The target was a methyl-accepting transducer domain-containing protein from Heliobacteriaceae.

Target sequence: MDYRETTGAAILNQLIHSAPFFKTIIPFDCMMGIADTEQFIYYSPGKSIDIRIRAGEAVKPGDGMYEVLRSGTPQTTLIPKEAFGTPFKAVTAPIRNEQGQIIGALGLGLNMSAQMELQDIAQSLAASSEEMTATSQEVAATAGNLASHLSELKTSSEAVLQRLKKTDDILKFITGIANKTNLLGLNASIESARAGEHGRGFSVVAGEIRKMSMDSEQSVKEIKNILTNIAEEIQKMGQKISRSDELSSVQAQATHQISEAMEQLALTAEKIQGLAKDM

Starting minibinder sequence: SGEEREMERRENMAFAKILDALIRKYQRLAREAKGKSAEKYRGYRMAVRIFKASKRETEEALAQ

Predicted structure:
Amino acid sequence: MDYRETTGAAILNQLIHSAPFFKTIIPFDCMMGIADTEQFIYYSPGKSIDIRIRAGEAVKPGDGMYEVLRSGTPQTTLIPKEAFGTPFKAVTAPIRNEQGQIIGALGLGLNMSAQMELQDIAQSLAASSEEMTATSQEVAATAGNLASHLSELKTSSEAVLQRLKKTDDILKFITGIANKTNLLGLNASIESARAGEHGRGFSVVAGEIRKMSMDSEQSVKEIKNILTNIAEEIQKMGQKISRSDELSSVQAQATHQISEAMEQLALTAEKIQGLAKDM
Amino acid sequence: SGEEREMERRENMAFAKILDALIRKYQRLAREAKGKSAEKYRGYRMAVRIFKASKRETEEALAQ
């Protein structure tokens, strides 16, 4: 046997013997592998990552070990899920003899499934934050439209109150007419009594005048009750308008707070994405 | 006050129109009762006289 061949095998055997010991001090869950120039000679799976390599399996193209054996340059490679069923980061380095000749490679594998999931979550969070910002802007516009409508309702309510005041003035005028009609009825009754039997035909007319006055007074009373009820409903409407204006203001303030929170969520999503990428 | 005088003027104008309508009504009723009921005829004629007197008083108040 060539002395160089025996020396290389001794170095690789020492590494295989020591590998479990060194793996215990690595502060992350990982899988570890050692290969000679052709095949894997040691494999230790991690708890969360196991690509089920067997000793004696060939080092194939697409494996970080293959590239290291060919190039002699340490590699850090992201291995896609399609290659071995689990995405992982492979950190590989050449094993050299004292003459600097490549006699094998050493590899460490880290499960990257959690980091890729964090990137997907960060993308979804950013998209949700953008959608919520747009929705918040729509709600703010609706609050502004509601405030405008409440201002119009207030103006309309004030106009109704002015019309009630004018209607009350008309009722005062009608009351004046009813008072004059009552006096006419009184005069008609006096003249009927003064005429004696010759006034009996006229006493019917005096009765009609008094009925006209009484009917007018009753109509005024009924209309005054209607005006009072309308004024009460306008007062209730004014209270509802005021409360709705307060709610519109609270809604606008809440949408501003939502927009600020969504801006912070977008920044958090960027941070998560950056951290996941750098790991 | 000026507003009270204006209201009273409007009341007197409206009341004069009511008296005109009453005068026309009872003039018609008097014509219909003539020769059919002496009591009704006299009563309706008396109504017209009183309404015309009240109209003159109302018109005098408007002239002041």

All structures and binding outcomes here came from prediction, and none was measured.

## Mutant 1: N12H

The mutation N12H replaced an asparagine in the binder's first helix that hydrogen-bonded to target K180. The predicted binding verdict was that it worsened, and the starting design remained the incumbent. The mutant could not be placed reliably on the target. Histidine's larger ring may have been unable to meet the lysine as the small amide had.

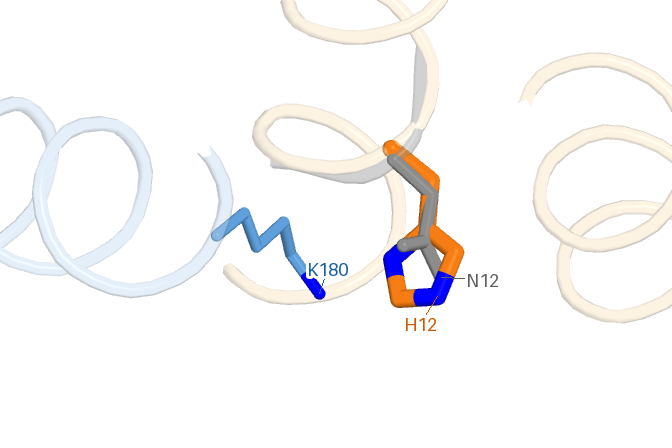
Binder mutation N12H near target K180, with the old side chain in gray, the new one in orange and the target in blue. Each close-up shows one of several predicted models, with close polar atoms joined by dashes; only those that persist from model to model count as bonds in the text.

## Mutant 2: M46F

In the binder's second helix, M46F replaced a methionine lying against target E191, A195 and F202. The variant's predicted affinity decreased, so it was set aside. No dependable binding arrangement emerged. Both residues are hydrophobic, but methionine can bend to follow a surface, and a rigid ring probably fitted this one less well.

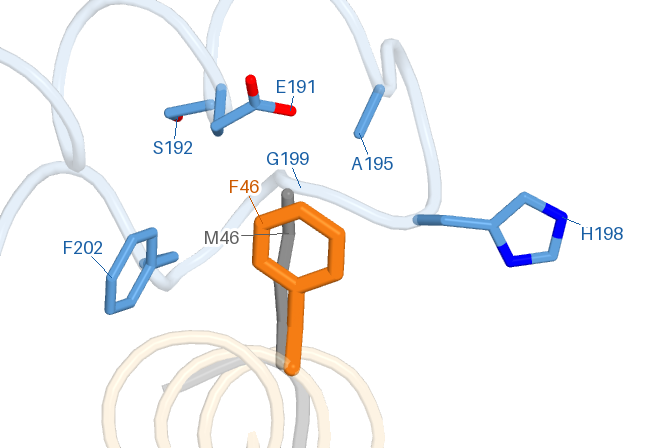
Binder mutation M46F with target E191, S192, A195, H198, G199 and F202.

## Mutant 3: I50K

One turn farther along, I50K changed a binder isoleucine that contacted target E191 and F202. With lysine there, engagement was predicted to be severely impaired, and the incumbent stayed. The mutant's position on the target was uncertain. Although lysine might have paired with E191, a long, flexible, charged side chain was probably costly to confine beside F202.

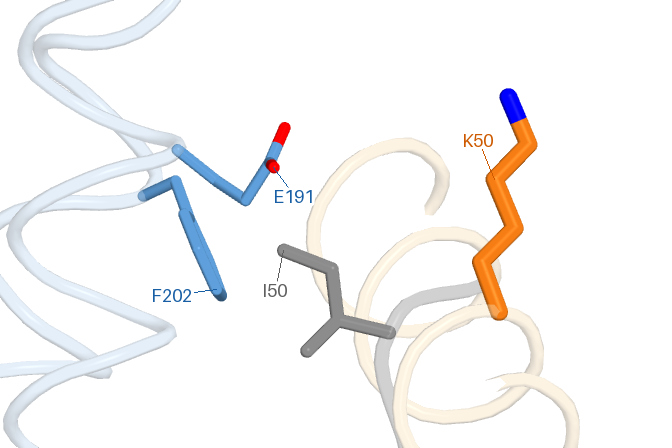
The I50K mutant laid onto the earlier design's pose, with target E191 and F202.

## Mutant 4: A47F

A47F enlarged a second-helix alanine that sat against target F202 and V205. Affinity was expected to fall sharply, and the mutation was dropped. The prediction did not settle on a trustworthy complex. When a lone methyl group already reaches the target, little room is usually left, so the ring likely crowded the two surfaces apart.

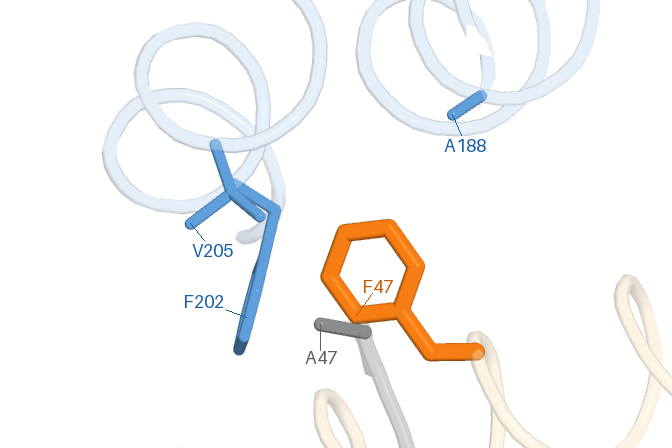
Binder mutation A47F with target A188, F202 and V205.

## Mutant 5: A14I

Back in the first helix, A14I replaced an alanine resting on target F173. Following this mutation, the modelled complex was less stable, leaving the starting design as incumbent. The new contacts could not be read with confidence. Isoleucine branches close to the backbone and may have been too bulky for the gap beside F173.

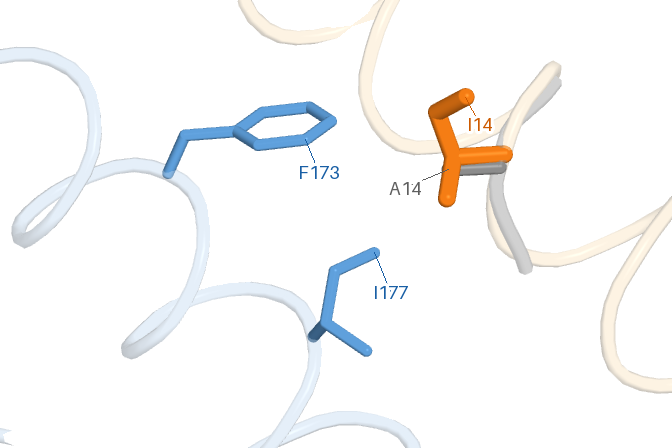
Binder mutation A14I with target F173 and I177.

## Mutant 6: E11Q

E11Q removed the charge from a first-helix glutamate lying along target F173, G176 and I177. The computed verdict was improved binding, and this mutant became the incumbent.

Q11 kept those contacts and added a hydrogen bond to the backbone of target K172. Elsewhere, binder R42 gained a hydrogen bond to target H198. Glutamine has nearly the shape of glutamate, but it can donate a hydrogen bond and is cheaper to bury against a nonpolar patch. Either property could have helped.

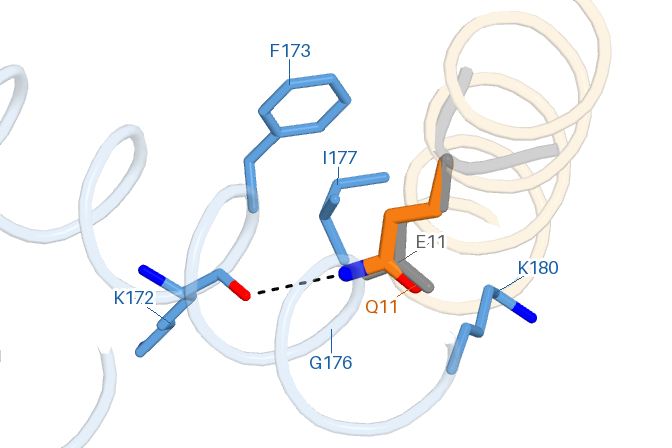
Binder mutation E11Q with target K172, F173, G176, I177 and K180.

## Mutant 7: F51P

F51P replaced a second-helix phenylalanine that, in the incumbent, nestled against target L184, F202 and I209. The variant's predicted affinity decreased greatly, and the E11Q design was kept. No reliable bound structure was found. Proline removed a large hydrophobic surface and also tends to disrupt helices, and this mutant could not separate the two effects.

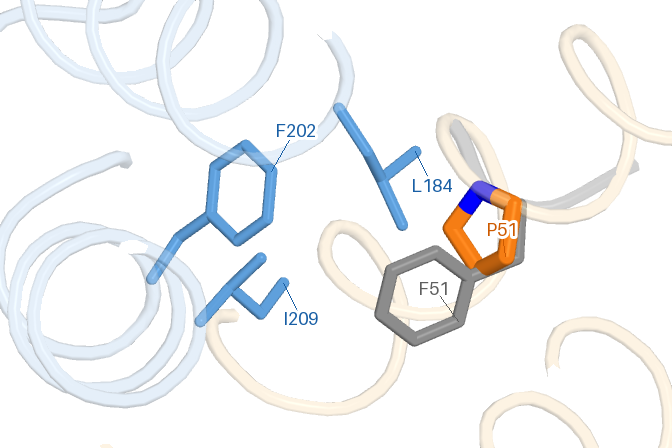
Binder mutation F51P with target L184, F202 and I209.

## Mutant 8: S54A

S54A took the hydroxyl off a second-helix serine that only grazed target L184. Engagement was predicted to be preserved, and the mutation was not carried forward. Alanine made similarly faint contact with L184, suggesting that the hydroxyl had contributed little and that either small residue fitted.

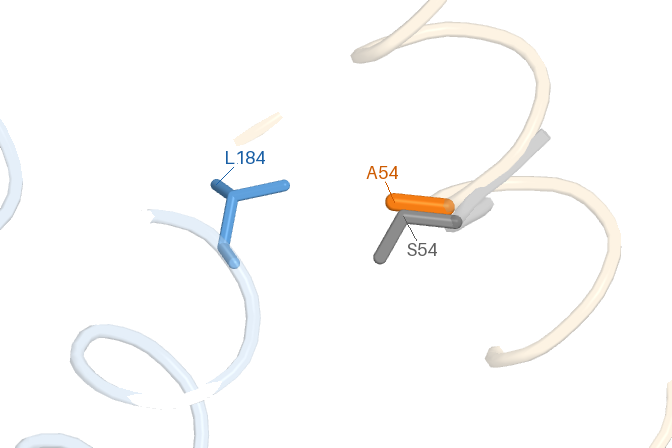
Binder mutation S54A with target L184.

## Mutant 9: R42T

R42T shortened the second-helix arginine that had come to hydrogen-bond with target H198. Affinity was expected to stay about where it was, so the incumbent stood. Threonine merely brushed H198, and the bond was gone. That bond therefore seemed dispensable, and was unlikely to have been the main benefit of E11Q.

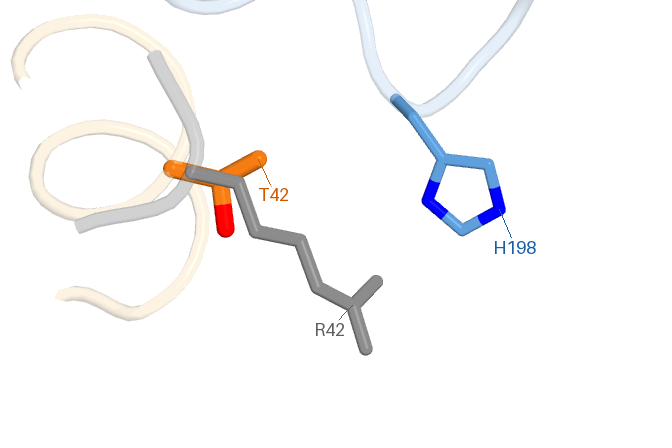
Binder mutation R42T with target H198.

## Mutant 10: I18F

In the first helix, I18F replaced an isoleucine that scarcely reached target I177. Following the mutation, the complex was predicted to be more stable, and the design carrying E11Q and I18F became the incumbent.

F18 lay against target T181 and M212, while binder R42 lost its hydrogen bond to target H198. The ring probably filled space that isoleucine had left empty. Unlike A14 and A47, the old residue had been making little contact, which may explain why added bulk suited this position.

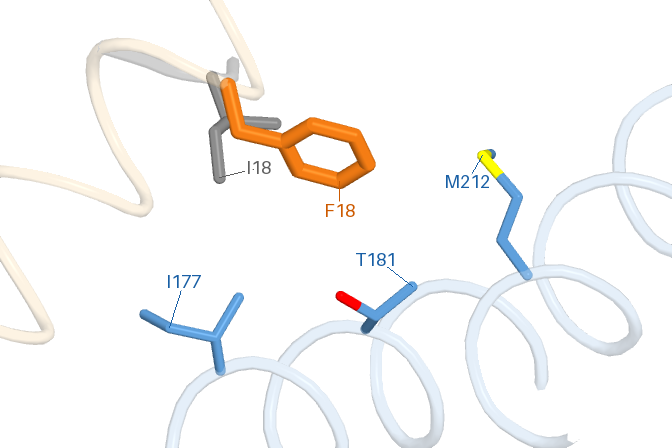
Binder mutation I18F with target I177, T181 and M212.

## Mutant 11: Y26V

Y26V replaced a first-helix tyrosine that leaned on target V205 and, in the starting design, had also hydrogen-bonded to target E208. The predicted verdict was much worse binding, and tyrosine was retained. The mutant had no well-defined place on the target. Valine was probably too short to cover V205, and it also lacks a hydroxyl and favors helices less.

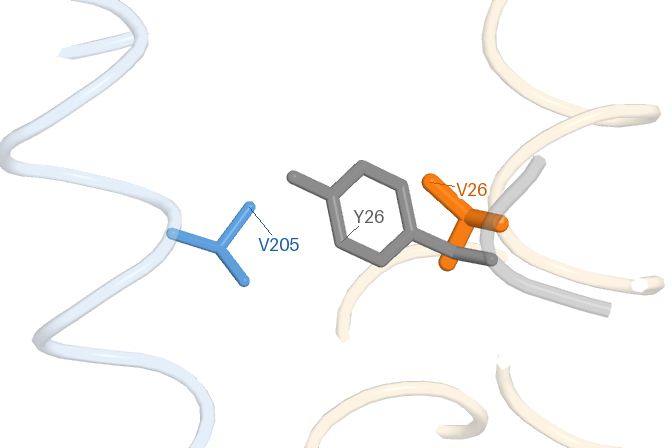
Binder mutation Y26V with target V205.

## Mutant 12: S54I

S54I put a branched hydrophobic residue in place of the binder serine at the edge of target L184. This variant's computed affinity decreased steeply, and the incumbent was unchanged. Its binding arrangement was left unresolved. Since alanine had been tolerated, size or branching was a likelier problem than the missing hydroxyl. A faint contact evidently did not guarantee room to grow.

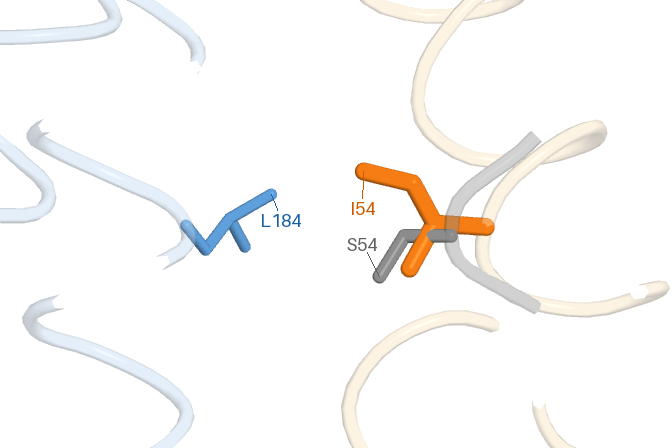
Binder mutation S54I with target L184.

## Mutant 13: I50H

I50H returned to the binder isoleucine beside target E191 and F202. With histidine there, engagement was predicted to be enhanced, and the mutation joined E11Q and I18F in a new incumbent.

H50 hydrogen-bonded to target E191 and to the backbone of L184, and fitted against L184, N187, A188 and F202. Meanwhile, binder R42 came to rest on target H198, and binder M46 lost contact with target A195. A compact, often neutral ring could plausibly satisfy the polar groups while offering a flat surface to the nonpolar ones. The contrast with lysine, though tested in an earlier background, suggested that polarity helped only with suitable shape and charge.

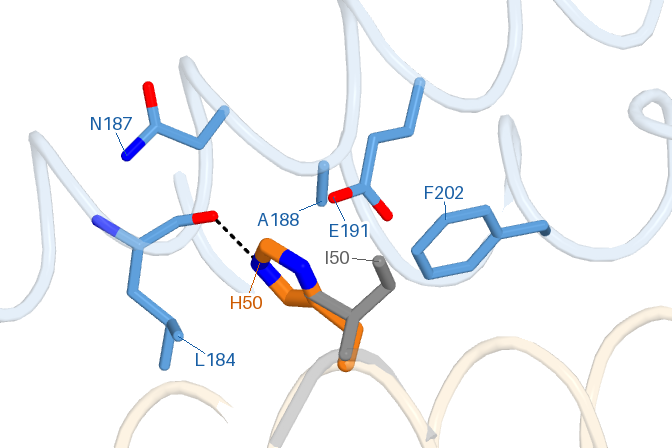
Binder mutation I50H with target L184, N187, A188, E191 and F202.

## Mutant 14: E39Q

E39Q neutralized a second-helix glutamate that lay against target R200. Affinity was expected to hold roughly level, and the mutation was not adopted. Glutamine made the same contact. Despite their opposite charges, E39 and R200 had shown no salt bridge, so there was probably little attraction to lose.

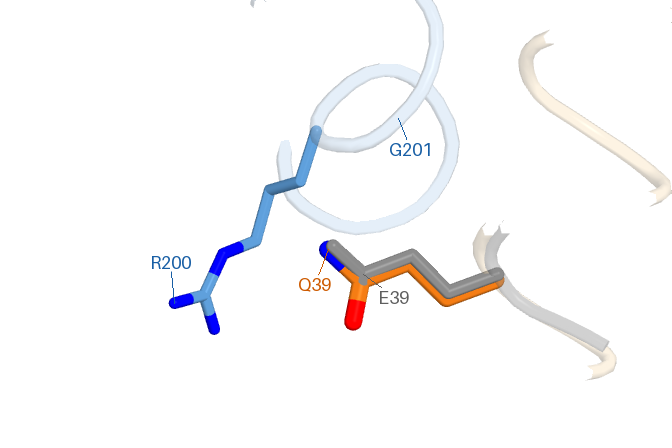
Binder mutation E39Q with target R200 and G201.

## Mutant 15: R10D

R10D reversed the charge of a first-helix arginine that contacted target F173. Following the mutation, the modelled complex was about equally stable, and the incumbent was retained. D10 still met F173, and binder M7 picked up a contact with target K172. The contact with F173 apparently depended on neither a long side chain nor a positive charge.

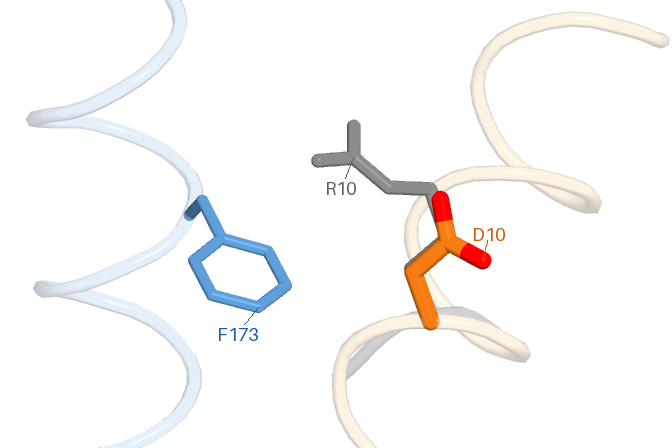
Binder mutation R10D with target F173.

## The final design

The best design was mutant 13, carrying E11Q, I18F and I50H. Its interface was modelled with confidence, and it was predicted to bind far better than the starting design.

Final sequence: SGEEREMERRQNMAFAKFLDALIRKYQRLAREAKGKSAEKYRGYRMAVRHFKASKRETEEALAQ

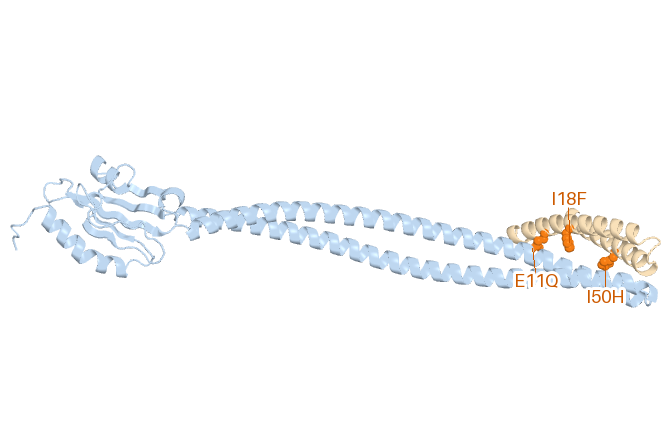
The whole final complex, with the target in pale blue, the binder in pale orange and the side chains that differ from the start as orange spheres.

On this helical site, the predictions favored a hydrophobic core with large residues where they could fit. Binder F18 covered target T181 and M212, F51 met L184, V205 and I209, and Y26 reached V205 and E208. Flexible M46 suited the surface at target G199 and F202 better than phenylalanine did. Binder F15 and L19 also contacted target L184, and L22 and Y44 met I209 and V205 respectively, but none of these was varied.

The favored polar residues were ones that could pack and hydrogen-bond together: glutamine at binder position 11, along target K172 to I177, and histidine at position 50, between target L184 and E191. Asparagine was preferred over histidine at position 12, facing target K180. Binder positions 10, 39 and 42 each tolerated a change of charge.

The predictions argued against added bulk at binder positions 14, 47 and 54, where small side chains did best, and against lysine at 50, proline at 51 and valine at 26. Overall, they favored filling real gaps, keeping close approaches small, and placing neutral hydrogen-bond donors within reach of the target's backbone.